# Mutating a Minibinder Against a Ketosteroid Isomerase-like Protein

The target is a ketosteroid isomerase-like protein from Cytophagales.

Target sequence: MNKSWLTHLLLACLLALSAPAAAQDATASTQAFFKALLEKDGPALSSVLAGDFYLISFDAQLIDAGTLREAVMAGYVAVERGDLSGLRVRAYGEAAVVTGHWQVKGSIQGQRFDTEVVFSSLCVRQGGSWKVASLQFTPIR

Starting binder: NEEREEKIRRLEAILRFLEQTLAHAEREYARVAEELERARRHHHHHEHELEEELRELDRWIANLRFKIRKVREEIERLEAQ

A model of the two together, with the target as the first chain:
Amino acid sequence: MNKSWLTHLLLACLLALSAPAAAQDATASTQAFFKALLEKDGPALSSVLAGDFYLISFDAQLIDAGTLREAVMAGYVAVERGDLSGLRVRAYGEAAVVTGHWQVKGSIQGQRFDTEVVFSSLCVRQGGSWKVASLQFTPIR
Amino acid sequence: NEEREEKIRRLEAILRFLEQTLAHAEREYARVAEELERARRHHHHHEHELEEELRELDRWIANLRFKIRKVREEIERLEAQ
């Protein structure tokens, strides 16, 4: 009876299944972030963002999770439409990078915008769930 | 008390966001104003578009400054309780 090789096979199968799950979970967390912006859902933002999250604006300003959540909930940042496309994911163990395009229309304190950006979302596994740890937008001109 | 302090912290986060946005808007205003000055010296035909952009930025800056003042006033009101 060869119980040792059965144990290694089960571990190998679990590891193989983990890689697709990590990519799916990172993509889902990134999608949840954009959904929370569209729905102005502050609790969803708190749930999906790492505690030390920051957003990098194209003007090189860093916006932390608390600042972003409060601005969204108070309506100072309002996303009216947002379409994600071209999502790609690369998994690196307990980290993953999700990239894509975001066609977005909304306003920042009365200034309207209607544009497309490329984004990069760094996701990390923390406490059994995948969190967005940083996100950067680059405008498409 | 704890509820009042939490409200102040939330307003301070909003204040930070508005101040960062104002700084960005002021830099954009300066950049567009410089572009307009160059267009006037070289008689480029896009002066009208640049003038309209400056009016939009001016309105945005005014709105941001108004909101910053209102948020600061509310923080002060809560701190005085």

All structures and binding effects described here are computed, and none has been measured.

## 1. A13L+I14Y+R27N

In the binder's first helix, A13 touches target E70, I14 lies against target E70 and Y76, and R27 forms a salt bridge with target D59. The variant is predicted to bind more weakly, so the starting design remains the parent.

L13 adds target G66, and Y14 trades target E70 for a hydrogen bond to Q109. N27 hydrogen-bonds to target D59 but cannot pair with its charge. That loss may contribute, although packing also shifts elsewhere and no single mutation can be blamed.

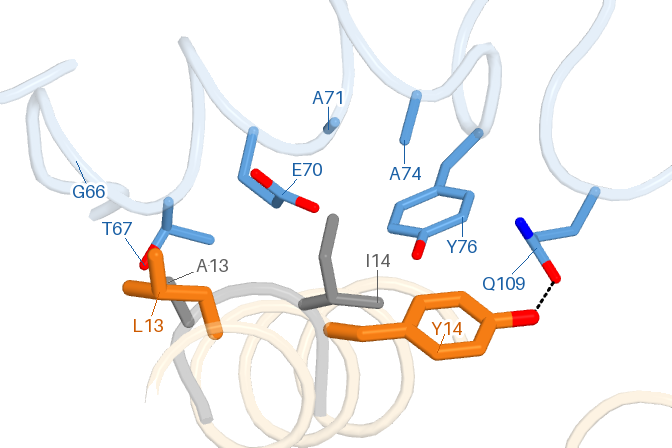
I14Y and A13L, with old side chains in gray, new ones in orange, and target residues including G66, E70, Y76 and Q109 in blue. In every panel, a dashed line is a polar contact in that particular model; the description keeps to bonds found in a majority of the models.

## 2. L18M

L18, in helix 1, rests against target Y76. The calculation disfavors methionine here and yields no reliable bound structure. Branched leucine may fit the aromatic ring better than a more flexible chain does.

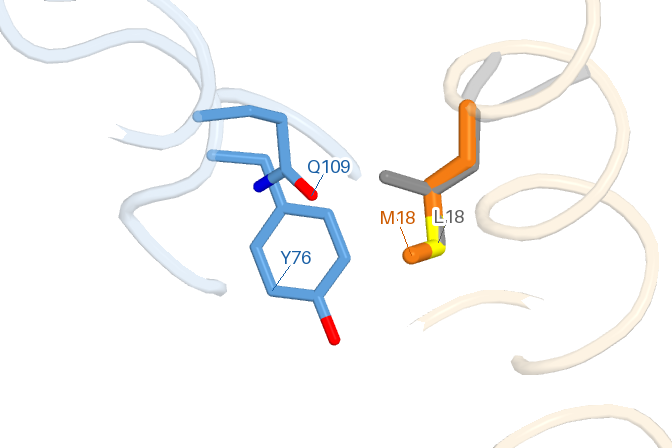
L18M beside target Y76 and Q109.

## 3. K67L

K67, in helix 2, lies against target Y76 and Q109. By the model, the variant is far less likely to bind. Its placement is uncertain, but leucine's shorter reach and lack of charge may suit this partly polar site poorly.

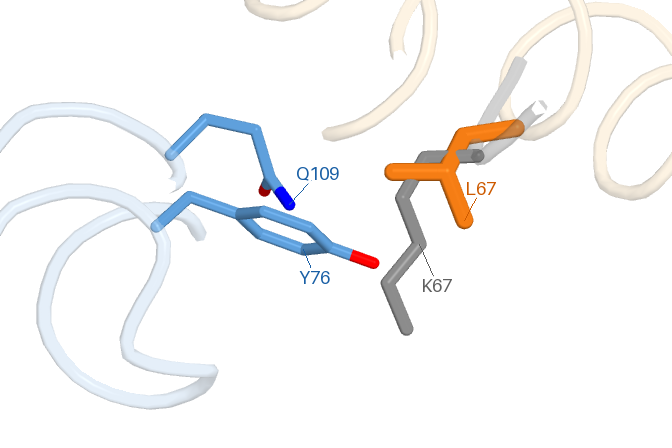
K67L beside target Y76 and Q109.

## 4. I14P+R16D+W60F

I14 touches target E70 and Y76, while R16 pairs with target D64 and hydrogen-bonds to T67. In helix 2, W60 lies against target I108 and Q111 and hydrogen-bonds to the I108 backbone. Predicted binding is much weaker, and no dependable complex emerges.

Each mutation is suspect: proline disrupts helices, aspartate could repel target D64, and phenylalanine lacks tryptophan's hydrogen-bond donor.

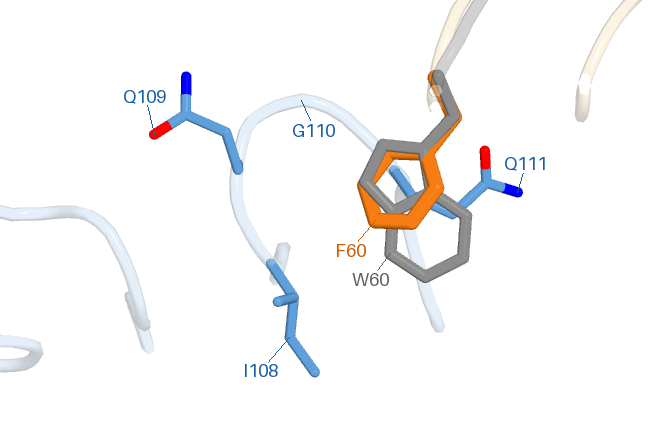
W60F laid onto the parent's pose, near target I108, Q109 and Q111.

## 5. Q20I

Q20, in helix 1, meets a target strand, touching Q61 and making backbone-mediated hydrogen bonds with Q61 and L62. The variant is predicted to bind more tightly and becomes the parent.

I20 still touches target Q61 but gives up the hydrogen bonds, so contacts alone do not explain the gain. One possibility is that burying a nonpolar side chain costs less than stripping water from an amide.

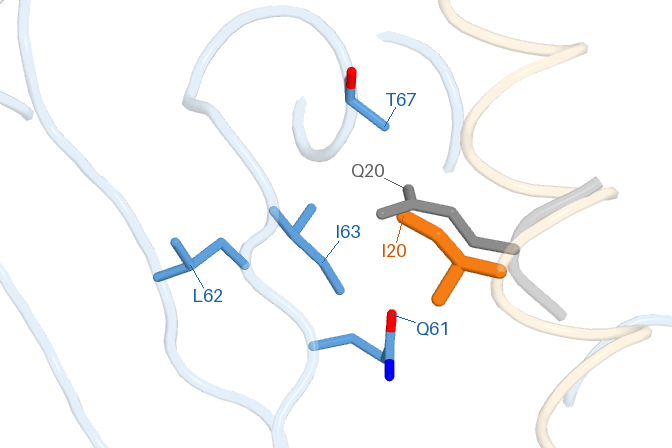
Q20I near target Q61, L62, I63 and T67.

## 6. I14M+H24I+W60F

I14 contacts target E70 and Y76. Farther along helix 1, H24 touches target F58 and hydrogen-bonds to D59, while W60 now bonds to the backbone of target I108 and Q109. The calculation strongly disfavors this combination.

The model cannot place the binder reliably. Losing the ring at position 24 or the donor at 60 could matter. Both variants containing W60F fare badly, but neither isolates it.

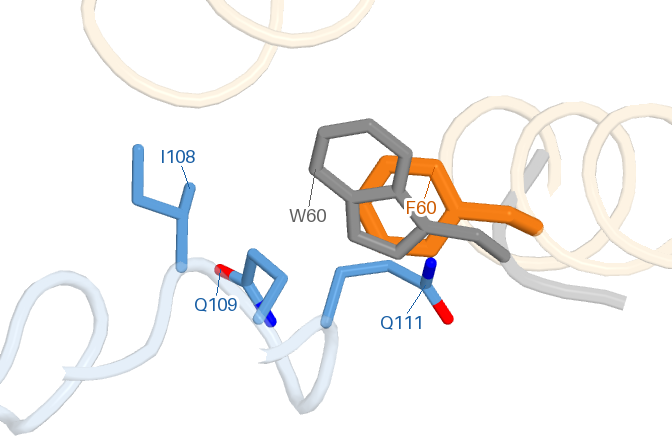
W60F near target I108, Q109 and Q111.

## 7. H24Y

H24, which lies against target F58 and hydrogen-bonds to D59, now changes alone. Predicted binding is about the same, and the parent stays.

Y24 touches both target residues without the hydrogen bond, suggesting that ring packing is sufficient here.

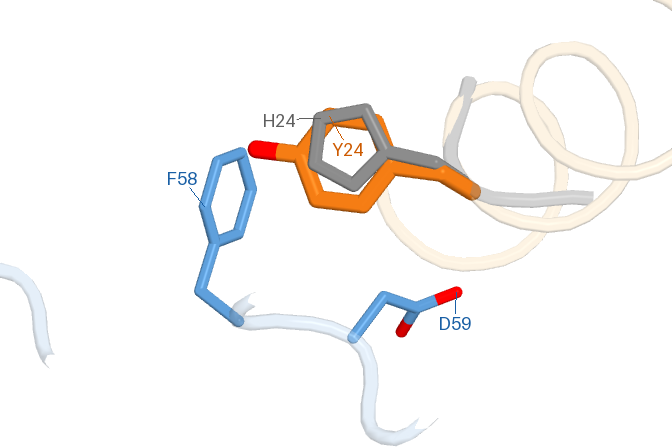
H24Y beside target F58 and D59.

## 8. R16K+T21W+K67L

In the parent, R16 hydrogen-bonds to target T67, T21 in helix 1 touches target I108, and K67 touches target Q109. The variant is predicted to bind far more weakly.

K16 forms a salt bridge with target D64, W21 reaches target F58 and I108, and L67 still meets target Q109, although binder L18 loses that contact. These contacts hardly explain the drop. K67L is the likeliest cause, since it was strongly disfavored alone.

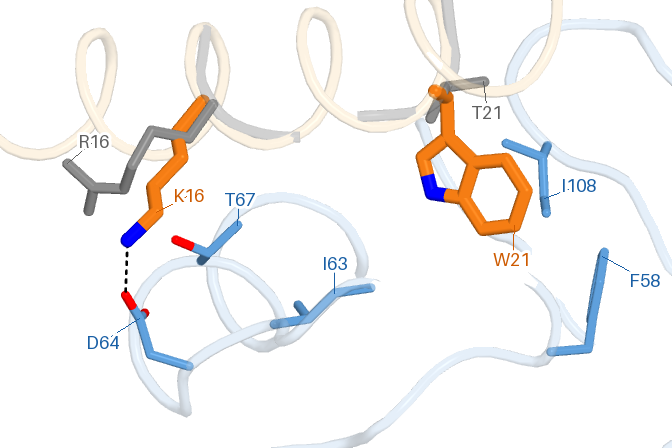
R16K and T21W near target F58, D64, T67 and I108.

## 9. A13L+E56K+N63Y

A13 touches target E70. In helix 2, E56 grazes target Q111 and N63 hydrogen-bonds to the backbone of target Q109. The model rates this variant much less likely to bind.

No trustworthy arrangement is found. Bulky tyrosine may be unable to reproduce asparagine's backbone bond, though the other mutations could contribute.

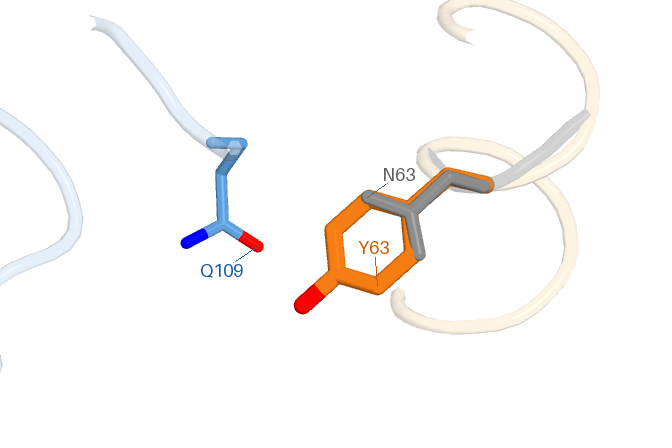
N63Y laid onto the parent's pose, beside target Q109.

## 10. I14L+R16K+H24Y

I14 contacts target E70 and Y76, R16 hydrogen-bonds to target T67, and H24 meets target F58 and D59. The calculation strongly favors this variant, which becomes the parent, retaining Q20I.

L14 keeps the old contacts and adds target A74. K16 lies along target T67 and forms a salt bridge with D64, while Y24 covers target F58 and D59. Because H24Y was neutral alone, better packing at 14 and charge pairing at 16 are plausible causes, but neither is isolated.

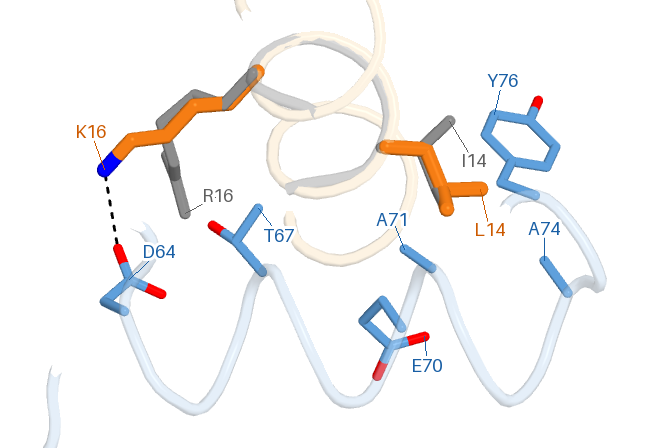
I14L and R16K near target D64, T67, E70, A74 and Y76.

## 11. K70E

Binder K70, in helix 2, makes no consistent contact with the target. Reversing its charge leaves predicted binding essentially unchanged, and the parent is kept.

The glutamate also stays clear of the target, which probably explains the tolerance. Binder K67 gains contact with target Y76 without evident benefit.

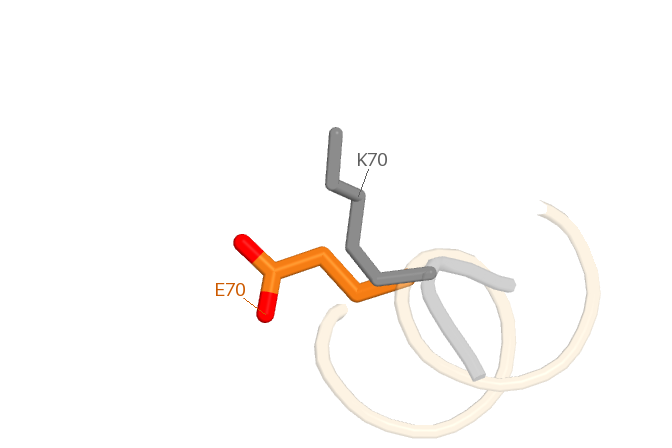
K70E, with no target residue close enough to draw.

## 12. R10K

R10, in helix 1, rests against target E70. The calculation has no clear preference, so arginine stays.

K10 keeps that contact, and binder T21 gains one with target I108. Either long, positive side chain seems to suit the acidic neighbor.

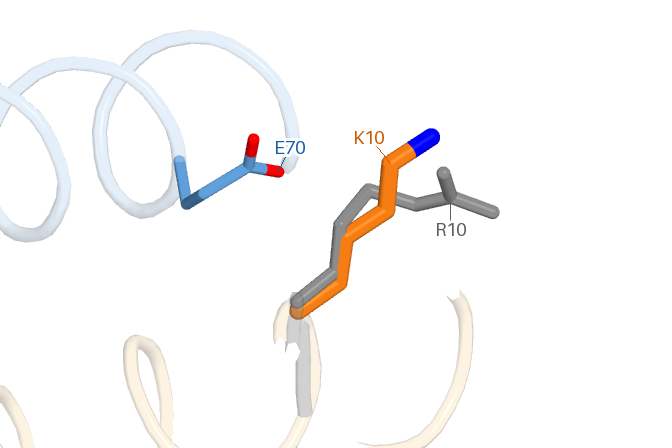
R10K beside target E70.

## 13. R10L+F17L+N63K

R10 touches target E70, and N63 bonds to the backbone of target Q109. F17, in helix 1, nestles among target T67, A71, Y76, V77 and I108. Far weaker binding is predicted, with no convincing bound structure.

Leucine may underfill the largely hydrophobic pocket around F17, but the lost charge at 10 and the replaced amide at 63 are also candidates.

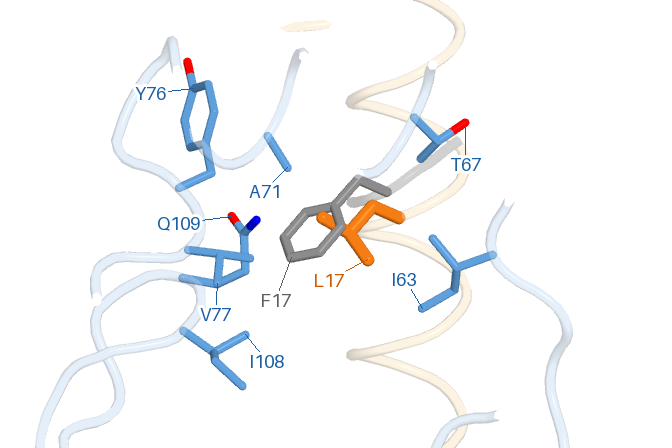
F17L among target residues including T67, A71, Y76, V77 and I108.

## 14. A23S

A23, in helix 1, has no lasting target contact. By the model, the variant is about as likely to bind as the parent, which is retained.

S23 only brushes target Q61, probably too lightly to matter.

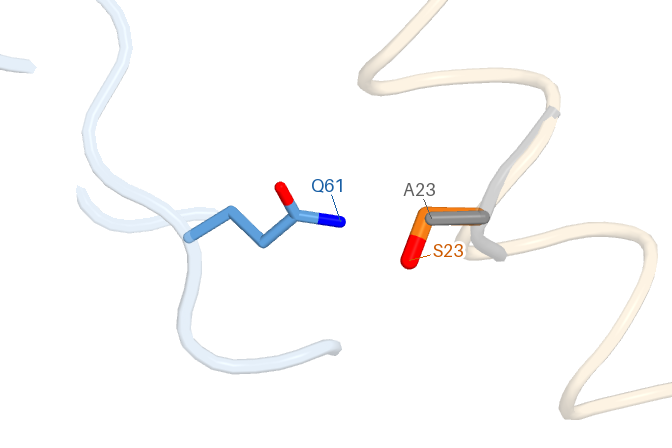
A23S near target Q61.

## 15. L64I

L64, in helix 2, leans on target Q109. Its isomer is neither favored nor disfavored, and leucine stays.

I64 makes only glancing contact with target Q109, suggesting that close packing here contributes little.

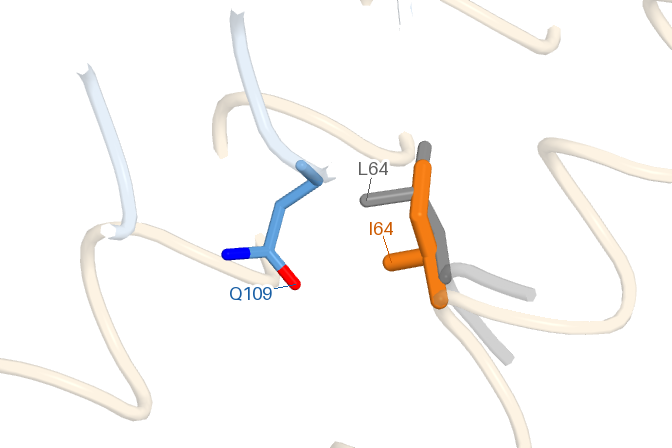
L64I near target Q109.

## 16. A13R

A13 sits against target E70. With arginine, predicted binding hardly changes, and the mutation is not carried forward.

R13 extends to target G66 and T67 as well, and binder K67 gains target Y76. The cost of ordering a long side chain may offset the added contact.

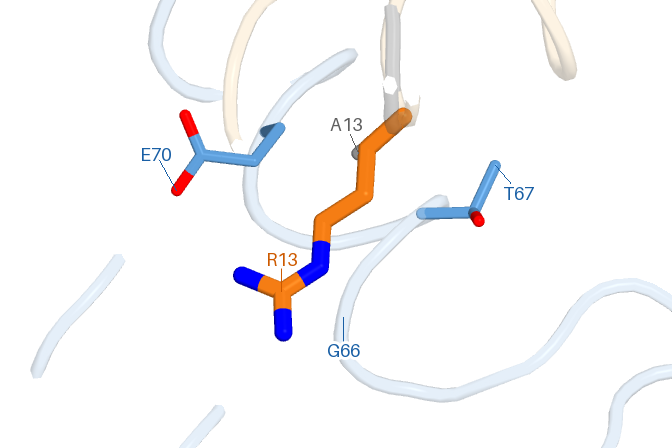
A13R near target G66, T67 and E70.

## 17. K67Y

In this parent, K67 only skims target Q109. The calculation strongly disfavors tyrosine and cannot settle on a complex.

So faint a contact does not explain the loss. Since leucine also fared badly, lysine's charge or flexibility may matter in ways the contacts do not reveal.

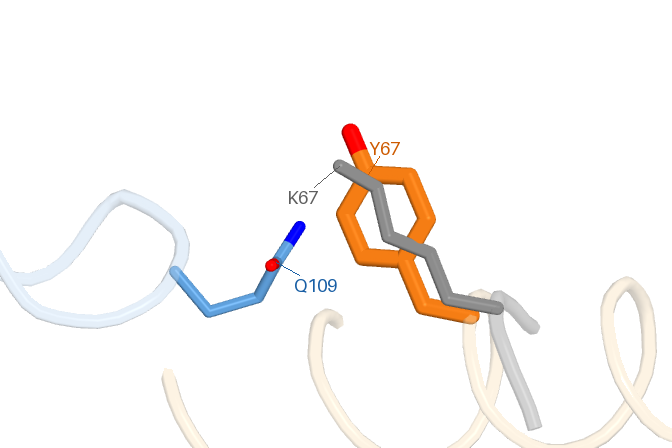
K67Y beside target Q109.

## The final design

The best design is variant 10, which carries I14L+R16K+Q20I+H24Y. It is predicted to bind far more tightly than the starting design, through a confidently modelled interface.

Final sequence: NEEREEKIRRLEALLKFLEITLAYAEREYARVAEELERARRHHHHHEHELEEELRELDRWIANLRFKIRKVREEIERLEAQ

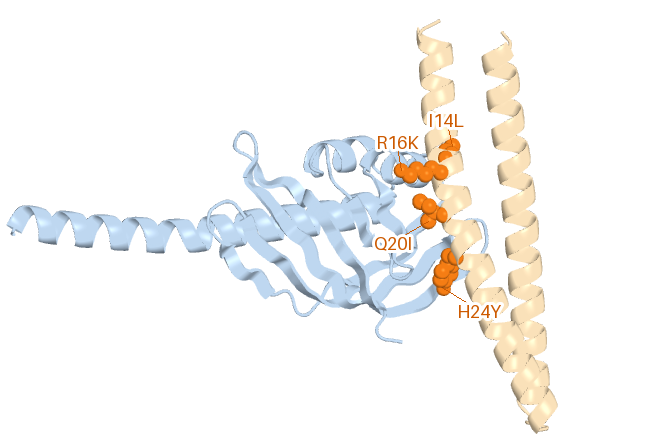
The final complex, with the target in pale blue, the binder in pale orange, and side chains that differ from the start as orange spheres.

## What this target wants

The predictions favor a nonpolar face on helix 1: F17 in the pocket lined by target A71, Y76, V77 and I108, leucines at 14 and 18 against target Y76, and isoleucine at 20 against target Q61. Either histidine or tyrosine at 24 can cover target F58. Positive side chains at 10, 16 and 27 complement target E70, D64 and D59, respectively.

On helix 2, the favored designs keep W60 and N63 as hydrogen-bond partners for the target backbone at I108 and Q109, along with lysine at 67. Binder positions 10, 13, 23, 64 and 70 each tolerate the single substitution tried, without predicted gain.

The clearest choices to avoid are leucine or tyrosine at 67 and methionine at 18. The predictions also caution against proline at 14, an acid at 16, and replacing F17, R27, W60 or N63, although that evidence comes only from combined mutations.